# Interface edits in a nanobody designed against an Orbaceae integrase DNA-binding domain-containing protein

The target is an integrase DNA-binding domain-containing protein from Orbaceae.

Target sequence, possibly a single domain: MAIKTTPLTDTQIKSLKATNKDKKYFDGGGLFLLVKSTGVKLWRFKYKKTISNKEILLSFGKYPEISLKQIRTLRDEV

Starting nanobody, numbered sequentially along the chain: QVQLVESGGGLVQAGGSLRLSCAASGFTDDDYVMHWYRQAPGKEREWVAAIIIILNTRHYADSVKGRFTISRDNAKNTVYLQMNSLKPEDTAVYYCNVTEYDEDDDEIEYWGQGTQVTVSA

Predicted structure:
């Protein structure tokens, strides 16, 4: 299993607070939560095209409107 | 200029079907994600479905899986939400939304005006 950084939990995400700069919290498989200095929590998804090896970064909405469970399901479906 | 225009809302009896449309214009590439959200009176806005344009993949909230289908008409630059087996709990204003990011890693959001869906018992 090669996806490991520390997996996120709902408890961790709820407790994350804005700092004076943006911070990334990785869940593995190209998925991370970007916590903006404003406190907004954004789902970002890094994907590499199989054929071209080009990296694509997707902005996939906000926590908690899209839950950790939902975004993980999406990651796994991709 | 990006614009999103929803249509297709209306009143329908439980068990019925309705198809929503979101016409998108002004996009110059295909690395964005298009969503449907809904908001019922007195409730928080809820994510319903998404299509990742560049990947052509479709994703759904558990509450609508098997009943709703998101699709895209490339010729018209239009995304559809086919809603079958509608329930009174599906009553809400439905919004089309596009997300992308700018050079500063800020999220850019575009929203349609919303279209009302009412499902009567």
């Amino acid at each position: 299993m090669a996806i490991k950084t520390t997996p996120l939990t709902d408890t961790q995400i709820k407790s994350l607070k804005a700092t004076n700069k943006d911070k990334k919290y990785f869940d593995g498989g190209g998925l991370f939560l970007l916590v903006k200095s404003t406190g907004v929590k954004l789902w970002r998804f890094k994907y590499k095209k199989t054929i071209s090896n080009k990296e694509i970064l997707l902005s996939f909405g906000k926590y908690p409107e899209i839950s950790l469970k939902q975004i993980r399901t999406l990651r796994d479906e991709v | 200029q990006v614009q999103l225009v929803e249509s297709g809302g209306g009143l329908v009896q439980a068990g019925g079907s309705l198809r929503l449309s979101c016409a998108a214009s002004g996009f110059t590439d295909d690395d964005y994600v298009m969503h449907w959200y809904r908001q019922a009176p007195g409730k928080e806005r809820e994510w319903v479905a998404a299509i990742i344009i560049i990947l052509n993949t479709r994703h759904y909230a558990d509450s609508v899986k098997g009943r709703f289908t998101i699709s895209r008409d490339n010729a018209k630059n239009t995304v559809y939400l086919q809603m079958n087996s509608l329930k009174p709990e599906d009553t809400a204003v439905y919004y089309c939304n596009v997300t992308e990011y700018d050079e500063d890693d800020d999220e850019i959001e575009y929203w349609g005006q919303g279209t009302q869906v009412t499902v009567s018992a």

All structures and binding effects described here come from prediction, and none has been measured.

## The contacts around target F60 and the acidic CDR3

The first mutant is I52→Y/D105→T/E109→K. Binder I52, in CDR2, rests against target L58 and F60, while D105 and E109, in CDR3, form salt bridges with target R44 and K62. The mutant ranks far worse than the template, meaning the best design so far, here the starting nanobody. No reliable complex is modelled. Tyrosine may crowd target F60, and lysine would bring a like charge toward target K62, but the effects cannot be separated.

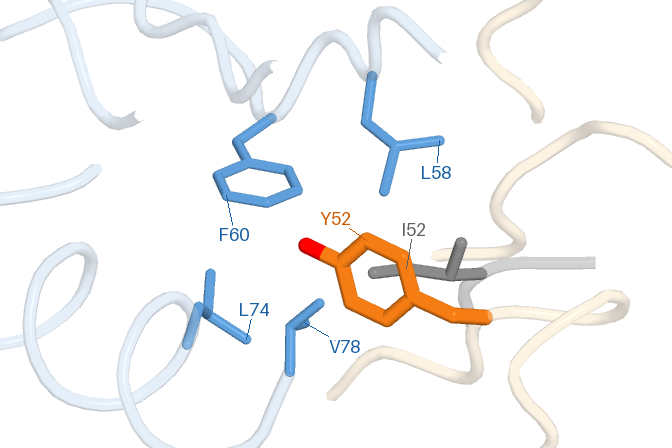
Binder I52→Y near target L58, F60, L74 and V78, with the old side chain gray, the new one orange and target residues blue. In every panel, a dashed line is a polar contact in that particular model; the text follows the consensus of the predictions, so the two can differ.

In I54→Y/D106→N/E107→A, the replaced isoleucine lies against target K49 and I56. Binder D106 pairs with target K36, and binder E107 touches target L42 and G61 and hydrogen bonds to target S59. Predicted affinity decreases, and the new contacts are uncertain. Removing two carboxylates from a loop that faces a basic surface is a plausible cause.

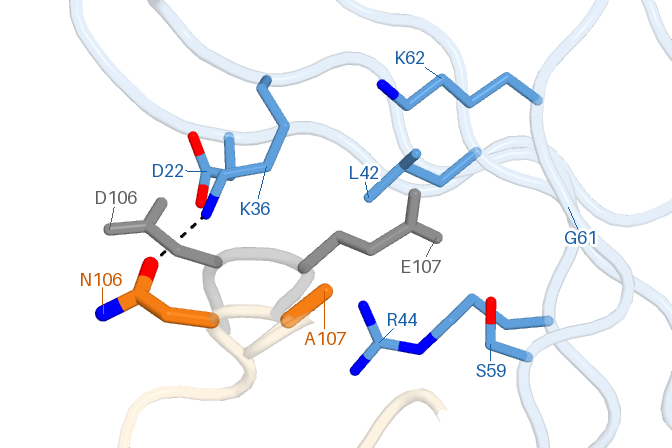
Binder E107→A and D106→N, with target residues including K36, L42, R44 and S59.

H35→Y/E100→N alters a CDR1 histidine that sits against target F60 and a CDR3 glutamate that only grazes target S59. The result is a large predicted loss. The mutant cannot be placed with confidence, so it is only an inference that tyrosine is too large for the space beside target F60.

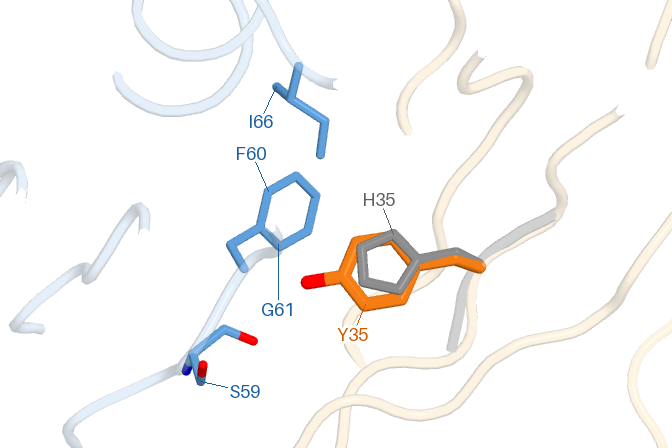
Binder H35→Y, laid onto the earlier design's pose, beside target S59, F60, G61 and I66.

H59→R/T99→D/D105→N spans two loops. Binder H59 contacts L74 and E77 on the target helix, hydrogen bonding to the latter; binder T99 bonds to the backbone of target S59; and binder D105 pairs with target R44. The combination is predicted to be very harmful and yields no dependable pose. Although arginine could complement target E77 in charge, it may fit less well than the compact ring, and a charge at binder position 99 may be costly to bury.

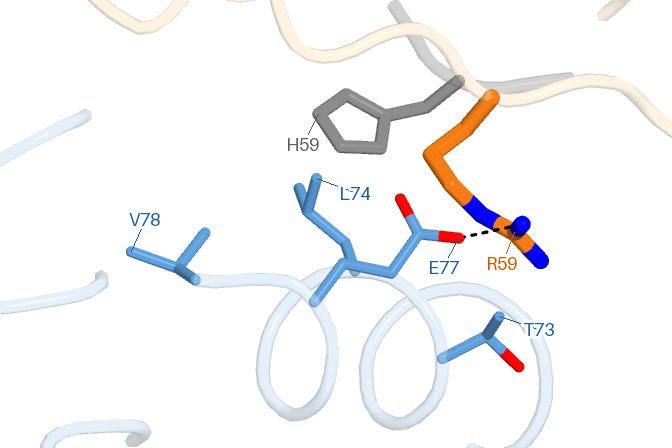
Binder H59→R near target T73, L74, E77 and V78.

D105→G/E107→R replaces the binder aspartate paired with target R44 and the glutamate lying among target L42, S59 and G61. This mutant ranks far worse, with its binding geometry unresolved. Arginine at binder position 107 could be repelled by target R44 and K62, though the glycine's contribution is not isolated.

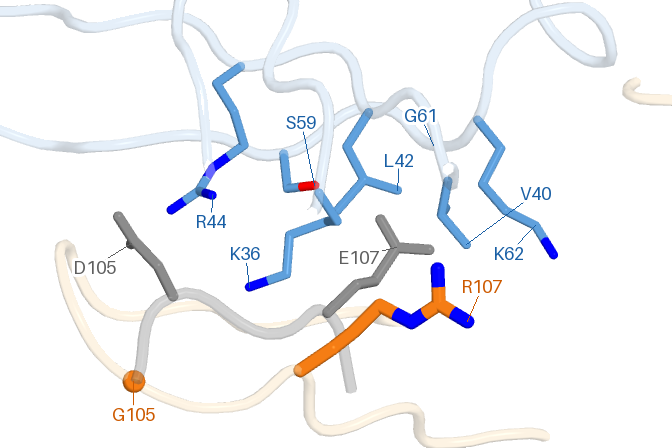
Binder E107→R and D105→G, with target residues including K36, L42, R44 and K62.

D31→E/D105→R lengthens a CDR1 aspartate that just reaches target L58 and reverses the charge facing target R44. The pair is predicted to be harmless, ranking about level with the template, which is retained. Binder E31 now pairs with target K49 and touches target I56, whereas R105 finds no stable partner. Binder H35 and D106 gain hydrogen bonds to target F60 and R44, and binder T99 loses its bond to target S59. Either the salt bridge from position 105 is dispensable or the new contacts compensate for it.

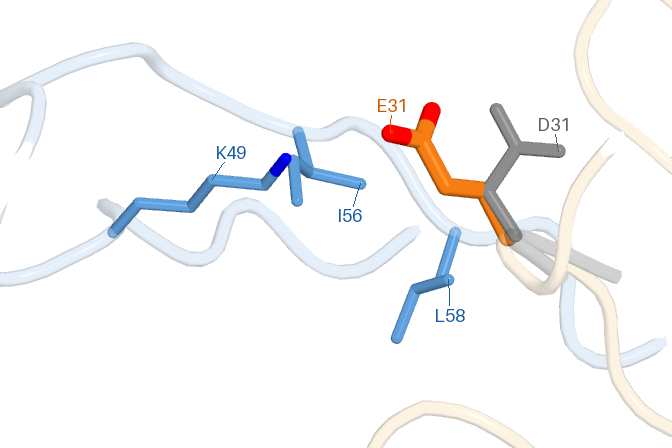
Binder D31→E near target K49, I56 and L58.

H35→F/D106→W/E109→D changes the binder residues that meet target F60, K36 and K62, respectively. A predicted loss follows, without a trustworthy model of the contacts. Phenylalanine keeps a ring but lacks histidine's hydrogen-bonding nitrogens, and tryptophan cannot form a salt bridge with target K36; either could matter.

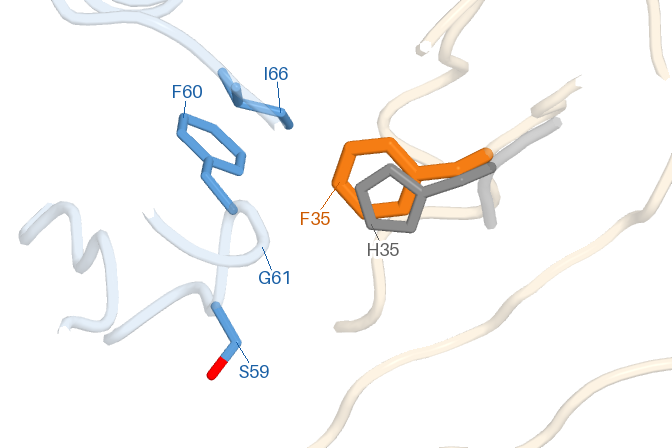
Binder H35→F beside target S59, F60, G61 and I66.

With D106→N/E109→S, neutral polar residues replace the binder's partners for target K36 and K62. Predicted affinity decreases sharply, and no clear pose emerges. Every mutant that removes binder D106 has ranked worse, which suggests that its charge is useful, although it is never edited alone.

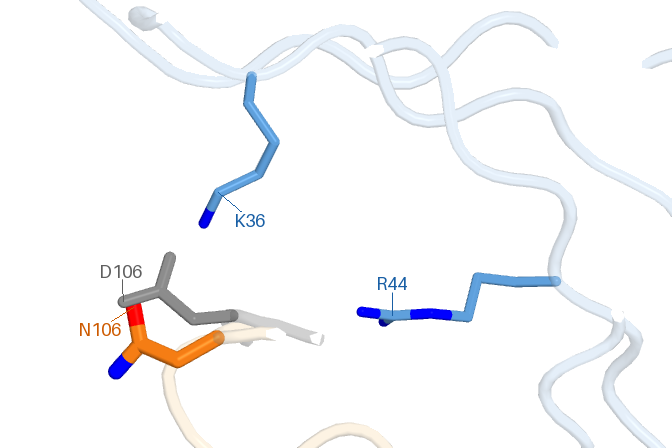
Binder D106→N near target K36 and R44.

V33→F/D105→Y places aromatic rings at a CDR1 position touching target L58 and F60 and at the CDR3 position facing target R44. It ranks far below the template. The contacts cannot be assigned, but valine may already fill the available space against the target strand.

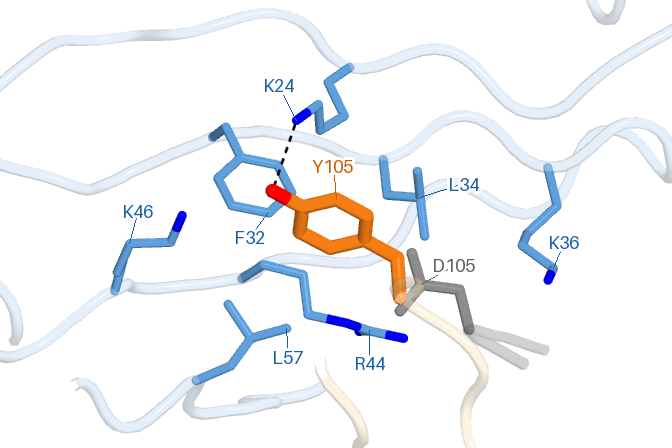
Binder D105→Y, with target residues including L34, K36, R44 and L57.

## The loops along the target strands

D31→E/E107→D lengthens one acidic side chain and shortens another. Binder D31 has only a glancing contact with target L58, while E107 meets target L42, S59 and G61. The pair is predicted to be helpful and becomes the template. Binder E31 pairs with target K54 and rests on target I56; binder D107 keeps the contacts with target L42 and S59 and adds a salt bridge to target R44. Binder H35 also gains a bond to the backbone of target F60, although T99 loses its bond to target S59. Both acids appear better placed to reach basic partners, but neither can take the credit alone.

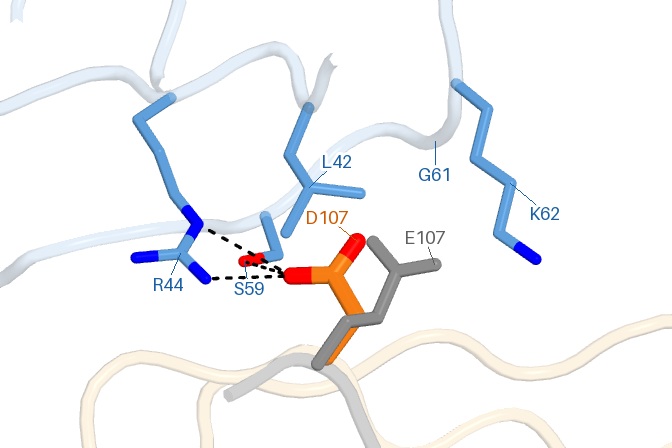
Binder E107→D among target L42, R44, S59, G61 and K62.

On this template, V33→Y/T57→L/D105→Y enlarges a valine against target F60, a CDR2 threonine that brushes target V78, and the aspartate paired with target R44. That aspartate also makes backbone hydrogen bonds with target K36 and R44 and lies near the like charge of target D22. The predicted loss is large, and the complex is poorly defined. Crowding at binder position 33 would explain both aromatic substitutions there, but both mutants also carry D105→Y.

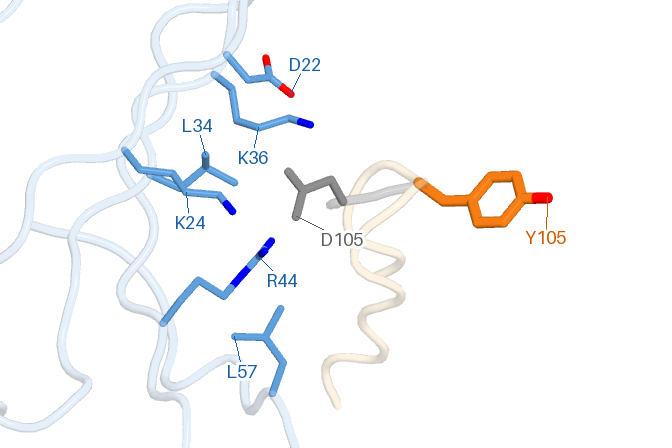
Binder D105→Y, with target residues including D22, K24, K36 and R44.

I54→V/E100→M/D105→G trims the isoleucine touching target K49, neutralizes the glutamate at the edge of target S59, and removes the side chain near target R44 and D22. Predicted affinity increases, and all three edits pass into the template. Binder V54 lies against target I56, while M100 and G105 scarcely contact the target. Nearby, binder I52 regains target L58, and T99 recovers its bond to target S59 and reaches target F60. Relief of repulsion from target D22, or an easier fit of the loop, may outweigh the lost salt bridge. The result also points to arginine as the likelier problem in D105→G/E107→R.

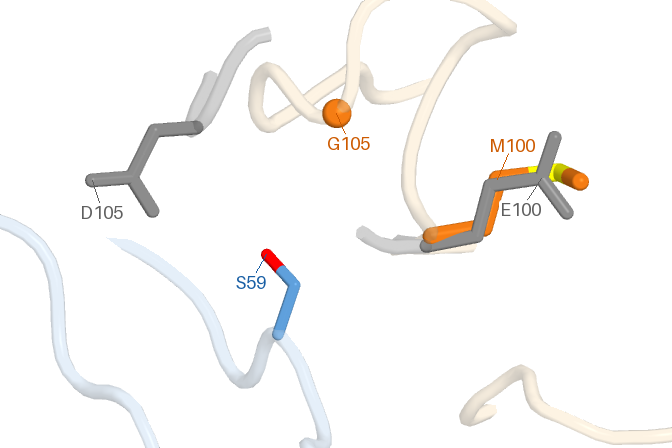
Binder D105→G and E100→M with target S59, the earlier binder laid onto the mutant's pose.

Y101→I/I108→V/E109→S is confined to CDR3. Binder Y101 lies across target R44, L57, L58 and S59, hydrogen bonding to R44 and the L58 backbone; binder I108 has no persistent contact; and binder E109 pairs with target K62. The mutant ranks better and is adopted as the template. Binder I101 still touches target R44, L57 and S59, neither V108 nor S109 engages the target steadily, and G105 gains a backbone hydrogen bond to target R44. With several interactions lost, the contacts do not readily explain the gain, though a branched aliphatic side chain may suit this strand surface. Since E109→S is accommodated here, suspicion for the loss with D106→N/E109→S falls more on position 106.

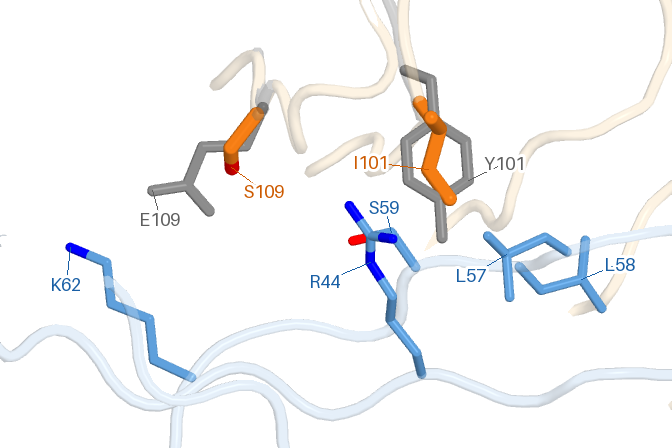
Binder Y101→I and E109→S with target R44, L57, L58, S59 and K62.

## The hydrophobic surface between target strand and helix

H35→Q/L55→I/H59→N replaces two histidines and a CDR2 leucine. Binder H35 both lies against target F60 and bonds to its backbone, L55 touches target Y47 and V78, and H59 meets target L74 and E77. These edits are predicted to be strongly harmful. Binder Q35 keeps the hydrogen bond but loses the packing, and I55 keeps the leucine's partners. Binder N59 leaves target E77, touching target T73 and L74 and bonding to the Q70 backbone, while the salt bridge from framework K65 to target E77 disappears. The histidine rings probably offer a combination of shape and polarity that amides reproduce only in part.

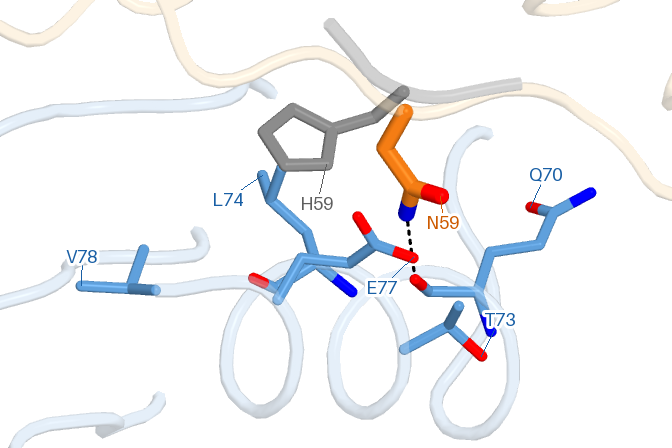
Binder H59→N near target Q70, T73, L74, E77 and V78.

E31→Q/V33→I/I52→W neutralizes the glutamate that meets target K54 and I56 and enlarges two binder residues resting on target F60. Predicted affinity decreases greatly. Binder Q31 loses the salt bridge, although I33 adds target L58 and W52 spreads over target F45, Y47, L58, F60 and V78. Meanwhile, binder V54 leaves target I56, and T99 loses its bond to target S59 and its contact with target F60. The added bulk may displace neighbouring loops, so broader contact at one position need not improve the whole interface.

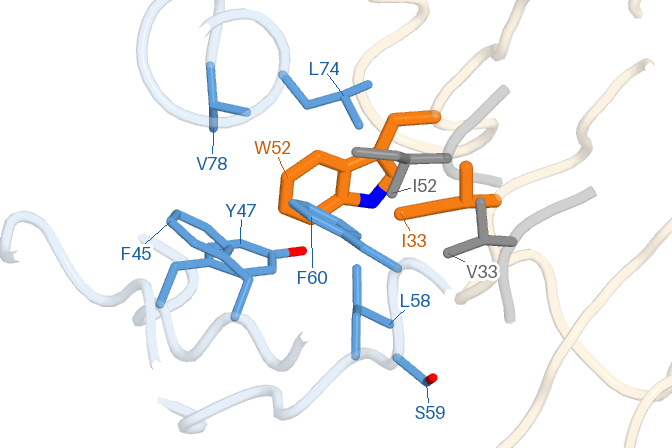
Binder I52→W and V33→I, with target residues including F45, Y47, L58 and F60.

In I52→E/V54→P/I101→L, the original binder residues touch target F60, target I56, and the target patch of R44, L57 and S59, respectively. The mutant ranks worse. Binder E52 hydrogen bonds to target Y47 but sets a carboxylate against the nonpolar target L58 and F60, probably at a cost in desolvation. Binder P54 loses target I56 and L101 loses target R44, and several contacts with the target helix also lapse, so the cause may be shared.

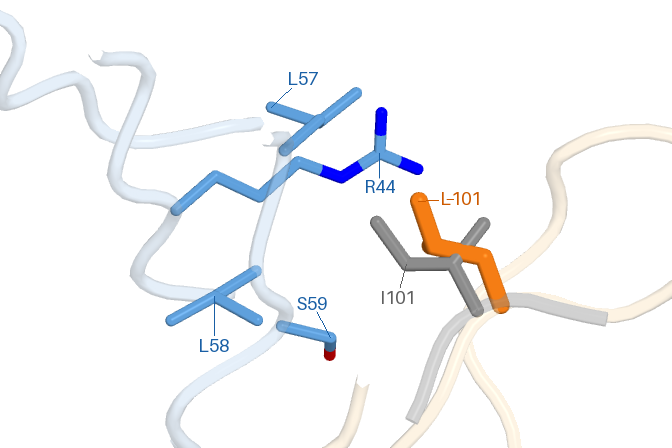
Binder I101→L beside target R44, L57, L58 and S59.

I52→V/T99→P edits two binder residues that touch target F60, of which the threonine also bonds to the backbone of target S59. The outcome is a large predicted loss. Binder V52 only skims target L58 and F60, and P99 touches target S59 and G61 without the hydrogen bond. Binder H35 also ceases to rest against target F60. Valine may underfill this site, while proline, which has neither a hydroxyl nor a backbone NH, may distort the base of CDR3.

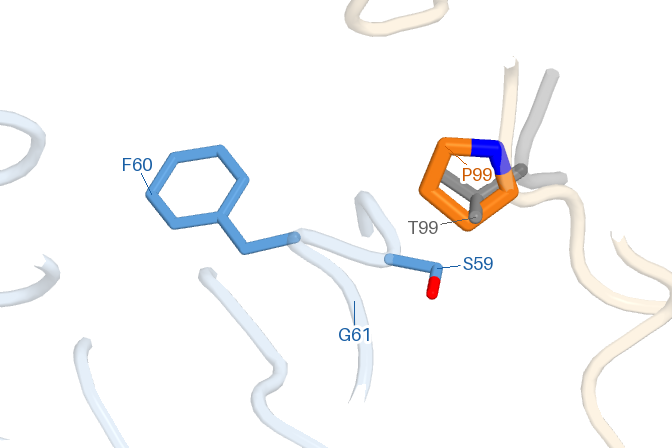
Binder T99→P beside target S59, F60 and G61.

## The interface as a whole

The best design carries D31→E/I54→V/E100→M/Y101→I/D105→G/E107→D/I108→V/E109→S. It ranks far better than the starting nanobody, and its interface is predicted with confidence.

Final sequence: QVQLVESGGGLVQAGGSLRLSCAASGFTDDEYVMHWYRQAPGKEREWVAAIIIVLNTRHYADSVKGRFTISRDNAKNTVYLQMNSLKPEDTAVYYCNVTMIDEDGDDVSYWGQGTQVTVSA

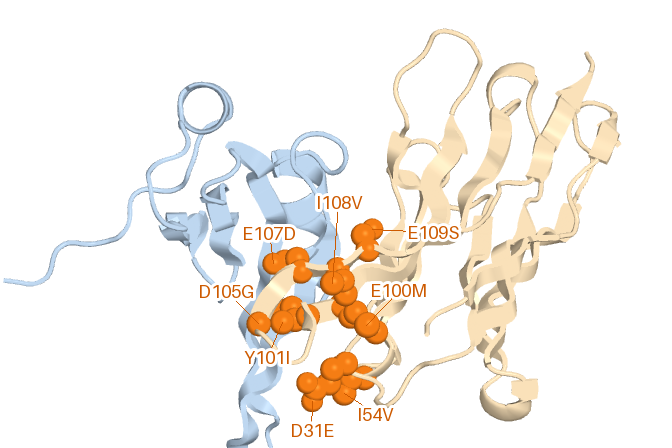
The final complex, with the target pale blue, the binder pale orange and side chains that differ from the start shown as orange spheres.

The predictions favor a binder that surrounds target F60 with moderately sized side chains: V33, H35, I52 and T99, with the histidine and threonine also bonding to the target backbone. Aliphatic residues at binder positions 54, 55 and 101 extend this surface to target I56, Y47 and L57. Binder H59 and framework W47 cover the target helix, while framework R45, D62 and K65 pair with target E65, K69 and E77, although these framework positions are untested.

Around this core, the favored design has acids at binder positions 31, 106 and 107, facing target K54, K36 and R44, whereas positions 105 and 109 can be small and neutral. Because the edits come in groups, advice on any single position remains an inference. With that limit, the predictions favor keeping both histidines and the charges at 106 and 107, and avoiding larger residues at 33, aromatic, charged or shorter residues at 52, and aspartate or proline at 99.